Side-chain replacements in an antibody Fv modelled against a putative zinc ribbon protein

The surface covered by the binder consists of two helical stretches, the loop that links them, and a neighbouring patch of strand and loop near the N-terminus. It belongs to a putative zinc ribbon domain-containing protein from unclassified candidate division Zixibacteria, and the sequence shown may be one domain of that protein. All structures and binding outcomes here are computed predictions, and none comes from an experiment.

Target sequence: MPTSICKACARLMKEKEDFPRGNFDSDYCASCVDHKGNLKPRDIIRVNMIRYRVNNTGVSEEEAAEIVDNLMRSLPAWNKPKTPTT

Starting Fv: VH: QVQLQESGGGLVQPRGSLKLSCAASGFTFSKHHMNWVRQAPGKGLEWVARILNKNLNYATYYADSVRDRFTISRDDSQSMLYLQMNNLKTEDTGIYYCVREIYEFTLGYWGQGTTLTVSS VL: DIQLTQSPSSLAVSAGEKVTMNCKSSQNLLSEDLAIILLAWYRQKPGQSPKLLIYWGSNRFSGVPDRFTGSGSGTDFTLTISSVQAEDLAVYYCKQGRDYYTFGGGTKLEIK

The two are predicted to dock like this:
């Protein structure tokens, strides 16, 4: 099984279930794409990431939001290069 | 302002018992994991015990050196953290810090400490 | 058990110099599920409680001056102070958070 990091939420994709529809070439994990394989809206992914951390590590929602916002700023799906140099 | 104030330290003979307290203010106590960390005179830091928040059912964890002798507990209604220490040994001597965990697995806010001396 | 080895055990430098200190872990400190490095750095000035400097390997805690930089990954970590000041006289500890909590033995920084 290939191992990959989701470019939208940083989740490690190492099990078959982590890859959308069994696509081991996917840049995104199964929870970050909809049933058609399209990347979900940023706000939906953000809420899911916050919920996951609150439930699994017990951090407050406020701390989880700060953590998630900082993480998402650095991820390829959300960290787009600005306009080309003139 | 986050404030943590430890109390209850003192001089105890070996095999004695003592209970430490930590009064917390300036944050919602029940939402945070809490820890005790100690420091022997002239030595480094040693984590002692952790108690999780209400959301994770107050689960407790202990360093091997204190397991079965120390009990961490909390009272969220009074914003208090406790450490019951039994069968004390001279190596338990040190400053005991109350620590609020922040983010994930980070010992963020520290009290000023209370000193325990175990001496025969 | 995860052991942390800090080096050097002590050093003395002049104000304004760059300081680098190291922390080596017996195990990888990456949390794959959370995508964070479970390594933090603390400063303890004489007679004071420890203060958090760096969390998750490289994130500065609120209020920490940007002369403090945490770096490294896997098992090898570095705290750098780009221009040491007199108030940086302290012992510096690394701490792992992957398996309970363990601190390194500390690096004592003295200012000449």
């Amino acid at each position: 099984m290939p191992t990959s990091i989701c470019k939208a939420c940083a989740r490690l994709m190492k099990e078959k279930e982590d890859f959308p529809r069994g696509n081991f070439d996917s840049d995104y994990c199964a929870s970050c794409v909809d049933h058609k394989g399209n990347l979900k809206p940023r706000d939906i992914i953000r809420v899911n990431m916050i919920r996951y951390r609150v439930n699994n590590t017990g951090v407050s929602e406020e701390e989880a939001a700060e953590i998630v916002d900082n993480l998402m700023r650095s991820l390829p799906a959300w960290n787009k290069p600005k306009t080309p140099t003139t | 302002q986050v404030q943590l104030q430890e109390s209850g330290g003192g001089l105890v003979q070996p095999r004695g018992s003592l209970k430490l307290s930590c009064a917390a203010s300036g944050f919602t106590f029940s939402k945070h994991h809490m820890n005790w960390v100690r420091q022997a005179p002239g030595k480094g830091l040693e984590w002692v015990a952790r108690i999780l928040n209400k959301n994770l059912n107050y689960a407790t964890y202990y360093a091997d050196s204190v397991r079965d002798r120390f009990t961490i507990s909390r009272d969220d209604s009074q914003s208090m953290l406790y450490l019951q220490m039994n069968n004390l040994k001279t190596e338990d001597t040190g400053i005991y810090y109350c620590v609020r965990e922040i983010y994930e697995f980070t010992l963020g806010y520290w009290g000023q400490g209370t000193t325990l001396t175990v001496s025969s | 058990d995860i052991q942390l080895t800090q080096s050097p055990s002590s050093l003395a430098v002049s104000a304004g110099e760059k300081v680098t200190m190291n922390c080596k872990s017996s195990q990888n400190l990456l949390s794959e599920d959370l995508a964070i490095i479970l390594l933090a750095w603390y400063r303890q000035k004489p007679g004071q409680s420890p203060k958090l400097l760096i969390y998750w390997g490289s994130n500065r805690f609120s209020g920490v001056p940007d002369r403090f930089t945490g770096s490294g990954s896997g098992t090898d970590f570095t705290l750098t102070i780009s221009s040491v000041q007199a108030e940086d006289l302290a012992v510096y500890y690394c701490k792992q958070g992957r398996d309970y909590y363990t601190f390194g033995g500390g690096t004592k920084l003295e200012i000449k």

Binder residues carry the prefix H: (heavy chain) or L: (light chain), and target residues carry none. Numbering runs sequentially along each chain and follows no antibody scheme. Each variant is built on and compared with the baseline, the most favorable design up to that point. The first baseline is the starting Fv, which cannot be placed reliably on the target.

1. Replacing H with D at position H:33, in CDR-H1, is expected to hurt binding. Neither the histidine design nor the aspartate design settles into a trustworthy arrangement on the target, so contacts cannot explain the difference. The starting Fv remains the baseline.

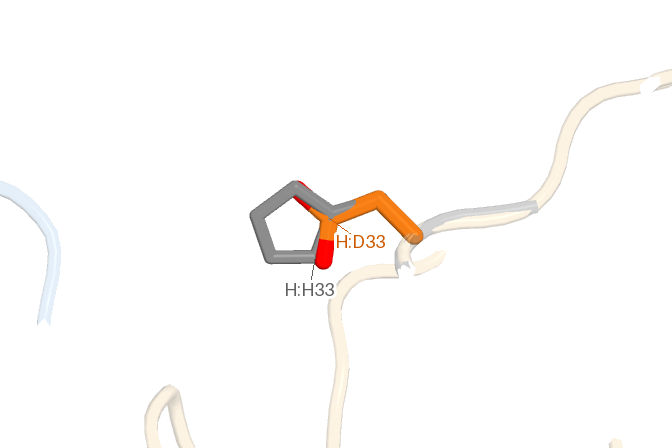
H to D at H:33, with the old binder laid onto the new pose and no target residue near enough to draw; close-ups show the old side chain in gray, the new one in orange and target residues in blue. Here and below, any dashes link polar atoms that lie close in one sampled model; the text counts only contacts that most of the models share.

2. With L to F at position L:34, in CDR-L1, predicted affinity falls. An aromatic ring takes the place of a branched aliphatic side chain, but the placement of the Fv is uncertain with either, and no particular contact can be blamed. Leucine stays.

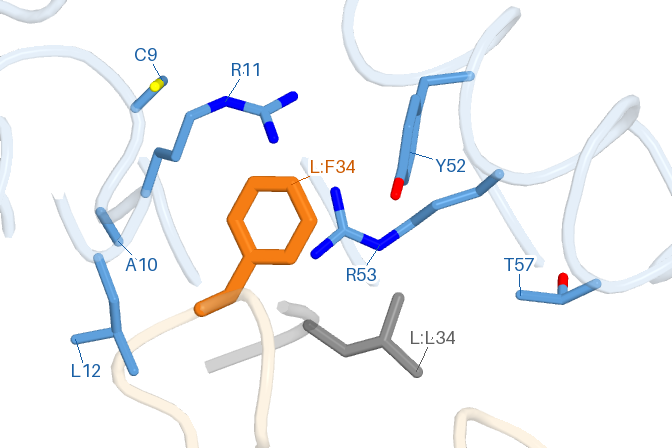
L to F at L:34, with target residues C9 to L12, Y52, R53 and T57.

3. The variant with H to S at position H:33 comes out ahead in the prediction. The Fv now takes up a well-defined position, in which H:S33 hydrogen-bonds to the backbone of G58 in the loop between the helices. Glycine leaves its backbone exposed, and a small neutral hydroxyl plausibly approaches it more comfortably than a histidine ring or a charged aspartate. This variant becomes the baseline.

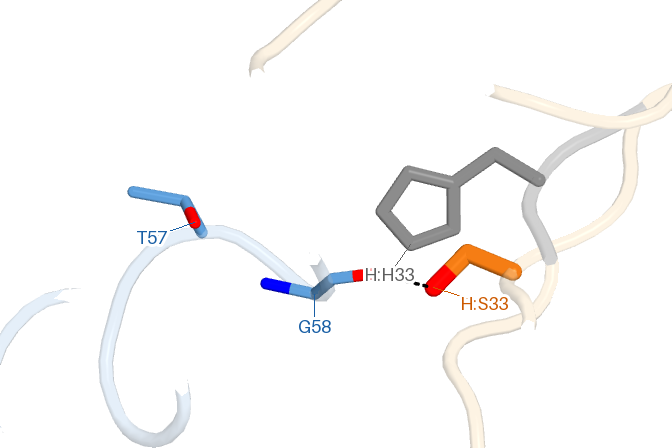
H to S at H:33, with target residues T57 and G58.

4. Changing N to E at position L:59, in CDR-L2, leaves predicted affinity about level. Neither side chain makes a persistent contact with the target, so the added negative charge apparently has nothing to act on. The replacement is not kept.

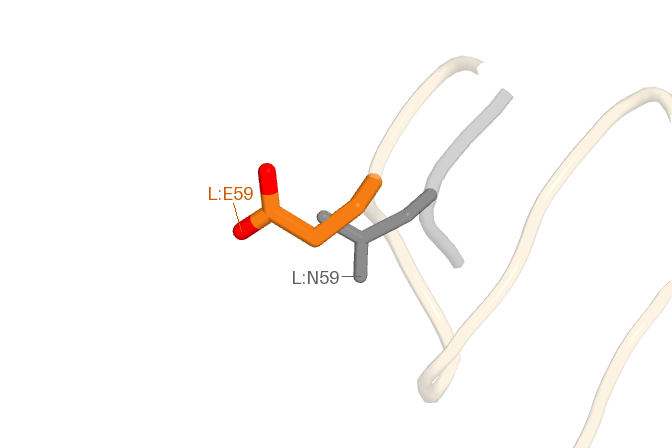
N to E at L:59, where no target residue lies near enough to be drawn.

5. L to T at position L:34 is expected to give a weaker binder. In the baseline, L:L34 rests against Y52, R53 and T57, and its backbone hydrogen-bonds to R53. With threonine the binding arrangement becomes uncertain. The shorter, more polar side chain probably covers too little of this patch at the end of the helix, and leucine is retained.

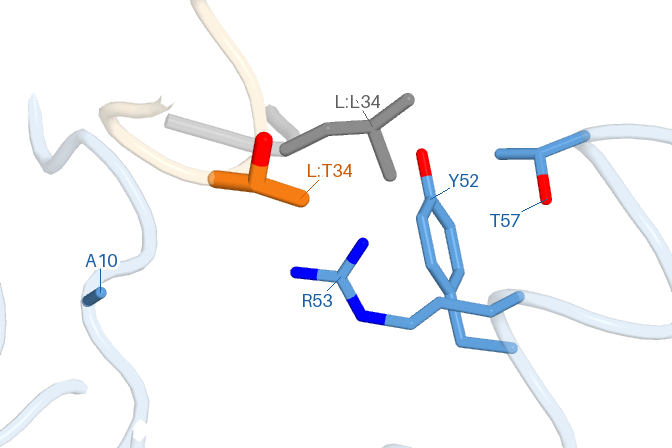
L to T at L:34, with target residues A10, Y52, R53 and T57.

6. L to Y at position L:34 makes little difference to predicted binding. The tyrosine keeps Y52 but leaves R53 and T57 for C9, A10 and R11. Nearby, the backbones of L:E32 and L:D33 gain hydrogen bonds to K14 and L12, respectively, and H:I102 comes against E63. In exchange, H:Y103 loses its backbone hydrogen bond to E63, while H:E104 loses its hydrogen bond to T57 and its contact with V59. Gains at the N-terminal patch seem to offset losses around the helices, so a large ring can be accommodated here. The baseline is unchanged.

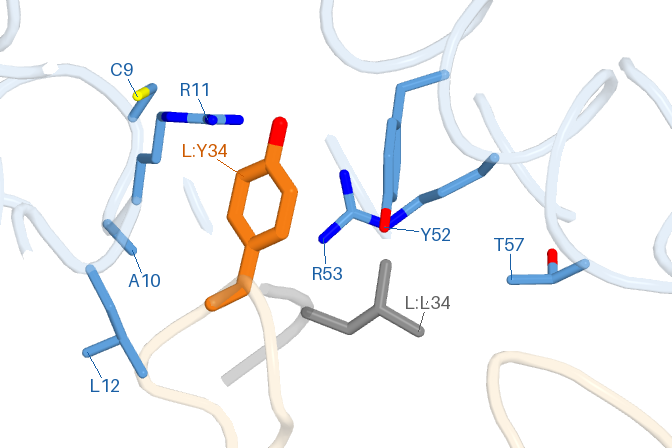
L to Y at L:34, with target residues C9 to L12, Y52, R53 and T57.

7. On replacing Y with D at position H:103, in CDR-H3, predicted affinity falls sharply. The baseline tyrosine lies against E66 and I67 and makes a backbone hydrogen bond to E63, whereas the aspartate variant cannot be positioned reliably. Aspartate removes the ring that covers I67 and brings a negative charge toward a helix face bearing glutamates, and either effect could account for the result. Tyrosine stays.

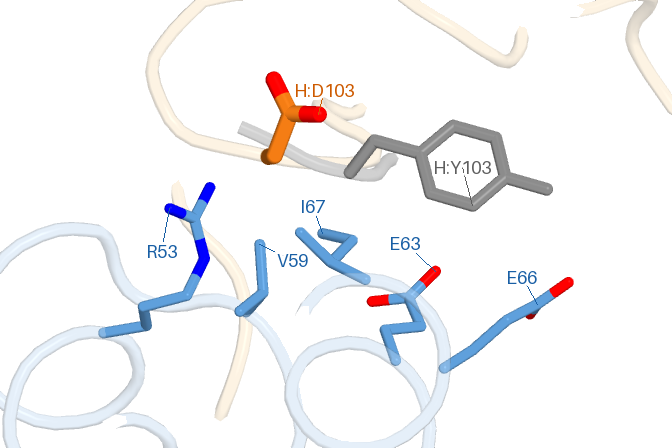
Y to D at H:103, with target residues R53, V59, E63, E66 and I67.

8. S to R at position H:33, together with F to G at position H:105 in CDR-H3, comes out far behind in the prediction. The baseline holds the target loop through the hydrogen bond from H:S33 to G58 and the contact of H:F105 with T57, and the variant has no dependable binding mode. Arginine may crowd the loop, while glycine removes a ring and may loosen CDR-H3. Their contributions cannot be separated, and both are dropped.

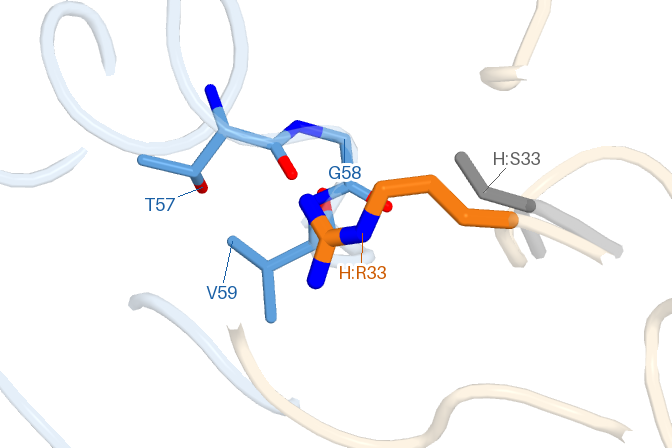
S to R at H:33, with the variant laid onto the earlier design's pose beside target residues T57, G58 and V59.

9. Combining L to F at position H:56, in CDR-H2, with F to Q at position H:105 is expected to hurt considerably. Beforehand, H:L56 sits against N55 and T57, and H:F105 also meets T57. Afterwards the placement of the Fv is unresolved. A bulkier group at one position and a more polar one at the other may each disturb the fit around T57, but neither is tested alone. The baseline stands.

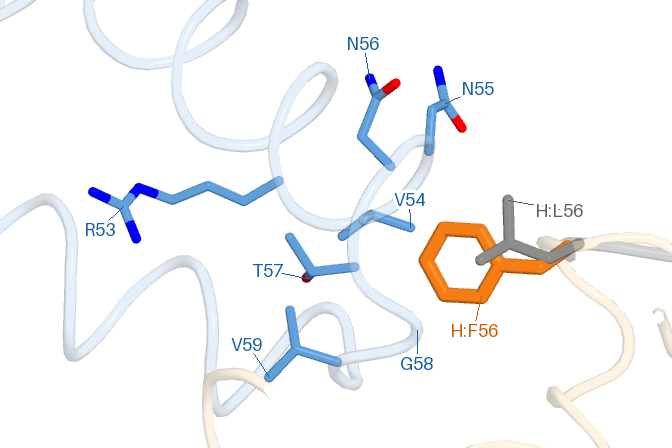
L to F at H:56, with the variant laid onto the earlier design's pose beside target residues R53 to V59.

10. With N to R at position H:55, in CDR-H2, and I to K at position H:102, in CDR-H3, predicted affinity rises. H:R55 preserves the hydrogen bond that the asparagine makes to N55, and adds contact with V54 and a salt bridge to E61. Where isoleucine only grazes E63, H:K102 lies along it and forms a salt bridge. L:D33 also gains contact with Y52. Long, positively charged side chains appear to suit this acidic part of the target, although the benefit belongs to the pair. Both enter the baseline.

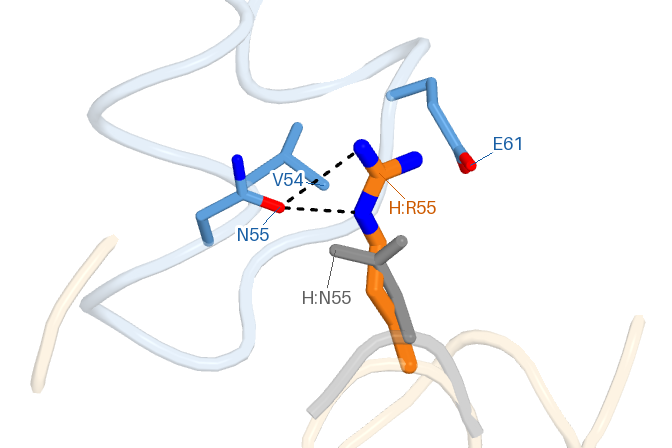
N to R at H:55, with target residues V54, N55 and E61.

11. The variant with K to L at position H:102 and W to R at position L:56, in CDR-L2, is expected to be a much weaker binder. In the baseline, H:K102 pairs with E63 and L:W56 leans on I67, while the variant has no well-defined place on the target. The replacements put a hydrocarbon opposite an acid and a charge opposite a hydrophobic residue. Either mismatch could be responsible, and neither replacement is kept.

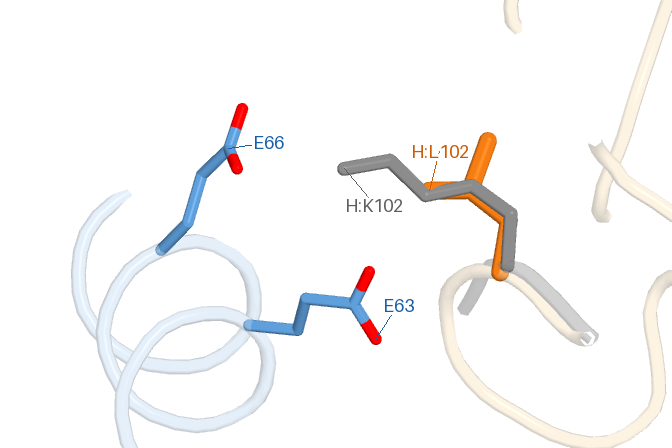
K to L at H:102, with target residues E63 and E66.

12. I to T at position L:36, in CDR-L1, lowers predicted affinity steeply. The isoleucine only brushes R53, yet with threonine the complex can no longer be modelled with assurance. So marginal a contact does not explain the size of the effect. L:I36 may instead support the shape of the loop that presents L:L34, and it is retained.

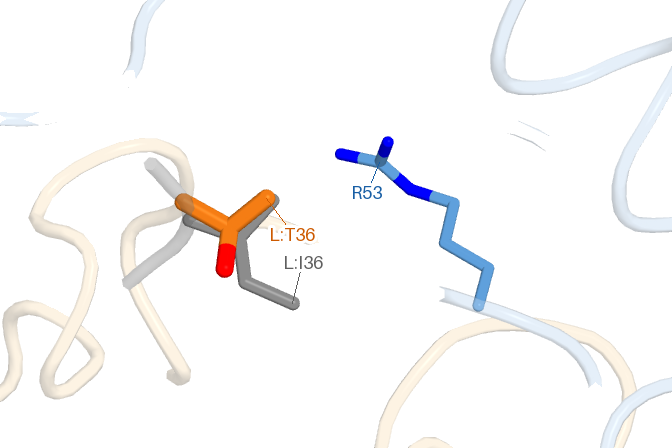
I to T at L:36, with target residue R53.

13. Replacing N with D at position H:53, in CDR-H2, puts the variant well behind in the prediction, by a large margin. H:N53 touches G58 and hydrogen-bonds to its backbone, whereas the aspartate keeps no lasting contact. H:R55 trades its hydrogen bond with N55 for one to the backbone of V59, and H:Y103 loses its hydrogen bonds to E63 and E66. The two side chains are similar in size, so the likely cause is the exchange of a neutral hydrogen-bond donor for a charged acceptor. Asparagine stays.

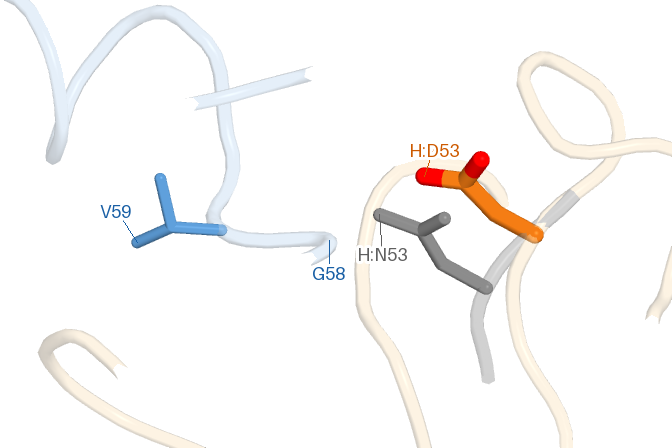
N to D at H:53, with target residues G58 and V59.

14. R to H at position H:55 and K to N at position H:102 are together expected to hurt. H:H55 still touches V54 and hydrogen-bonds to N55, but the salt bridge to E61 is gone. H:N102 offers E63 a hydrogen bond in place of the lysine's salt bridge and close fit. This suggests that polarity alone does not make up for charge and reach, though the share of each position is unknown. The baseline is unchanged.

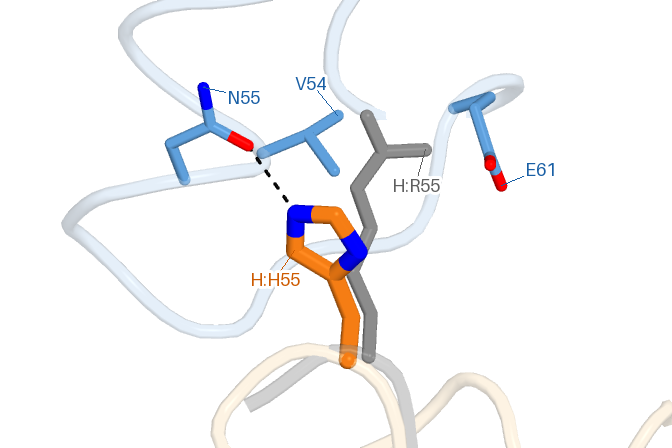
R to H at H:55, with target residues V54, N55 and E61.

15. With W to F at position L:56, predicted affinity rises markedly. Both rings rest on I67, and the new contacts appear in the heavy chain, where H:L56 reaches N56 and H:Y103 closes against E63. The smaller ring may let the whole Fv seat more snugly while still covering I67, although the contacts only partly explain so large a gain. This variant becomes the baseline.

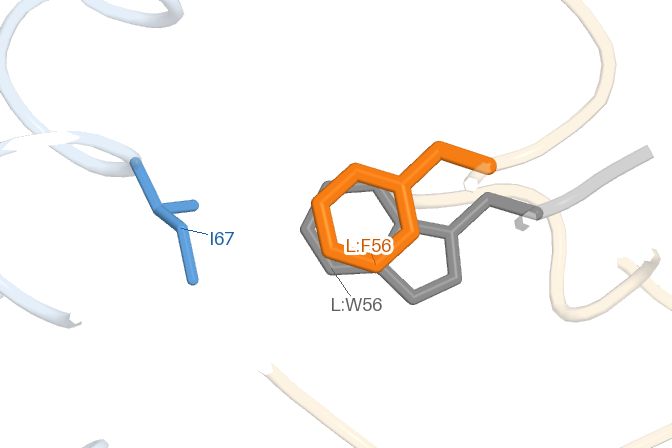
W to F at L:56, with target residue I67.

16. R to K at position H:100, in CDR-H3, combined with F to W at position L:56, is expected to give a far weaker binder. Lysine keeps the arginine's salt bridge to E63, and tryptophan still meets I67. However, H:L56 loses N56 and T57, and H:K102 no longer lies closely against E63. H:K31 gains contact with S60 and H:R55 regains a salt bridge to E61, evidently without compensating. Given variant 15, the return to tryptophan could explain the loss by itself, so lysine at H:100 cannot be judged. Neither replacement is kept.

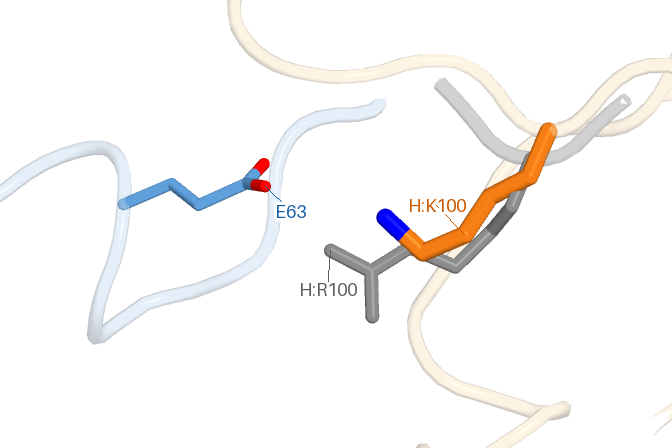
R to K at H:100, with target residue E63.

17. The variant with K to R at position H:31, in CDR-H1, comes out roughly even in the prediction. Both side chains merely skim G58, V59 and S60, as would be expected for an exchange of like charges at the rim of the interface. Lysine is retained.

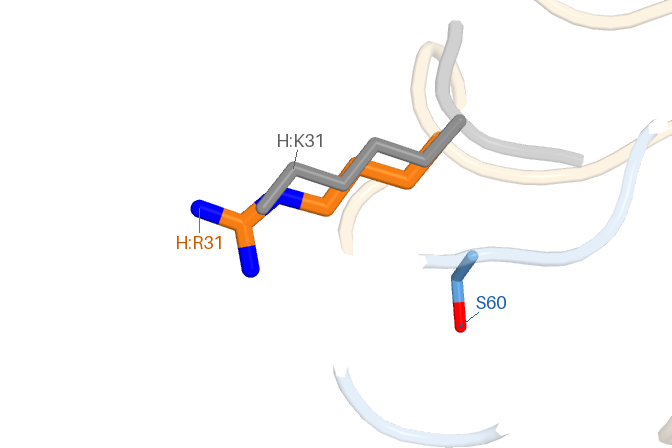
K to R at H:31, with target residue S60.

The best design overall is variant 15, which differs from the starting Fv by H:S33, H:R55, H:K102 and L:F56. It has a well-defined modelled interface and is expected to be a much stronger binder than the start.

Final Fv: VH: QVQLQESGGGLVQPRGSLKLSCAASGFTFSKHSMNWVRQAPGKGLEWVARILNKRLNYATYYADSVRDRFTISRDDSQSMLYLQMNNLKTEDTGIYYCVREKYEFTLGYWGQGTTLTVSS VL: DIQLTQSPSSLAVSAGEKVTMNCKSSQNLLSEDLAIILLAWYRQKPGQSPKLLIYFGSNRFSGVPDRFTGSGSGTDFTLTISSVQAEDLAVYYCKQGRDYYTFGGGTKLEIK

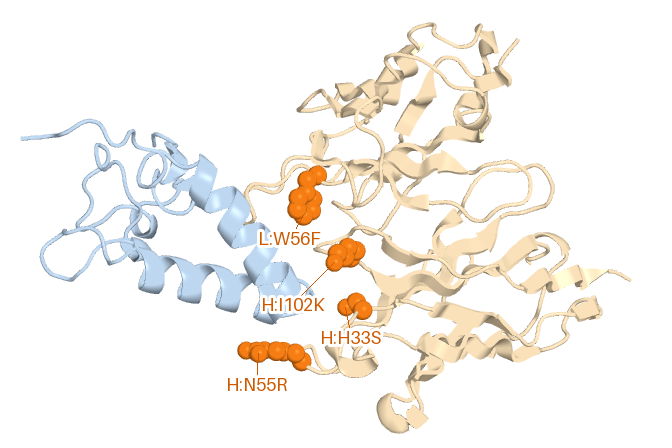
The whole final complex, with the target in pale blue, the binder in pale orange and side chains that differ from the start as orange spheres.

At the target's T57 and G58 loop, the predictions favor small, neutral hydrogen-bonding side chains at H:33 and H:53, here serine and asparagine. H:R50 adds a hydrogen bond to the backbone of T57, and H:L56 and H:F105 supply nonpolar cover. On the acidic helix, they favor positive charge facing E63, from H:R100 and H:K102, and aromatic rings over I67, with tyrosine at H:103 and phenylalanine in preference to tryptophan at L:56. H:R55 engages V54 and N55, but its salt bridge to E61 is absent from the final model and appears dispensable.

Around Y52 and R53, the predictions favor a sizeable, largely nonpolar residue at L:34, either leucine or tyrosine, and isoleucine at L:36. The modelled interface is completed by salt bridges from H:E104 to R53 and from L:E32 to K14, a hydrogen bond from L:D33 to Y52, and L:A35 against A10, although these binder positions are not varied. The predictions disfavor aspartate at H:33, H:53 or H:103, threonine at L:34 or L:36, and paired replacements that remove the charge at H:102 or the ring at H:105. The replacements tried at the peripheral positions H:31 and L:59 make little predicted difference.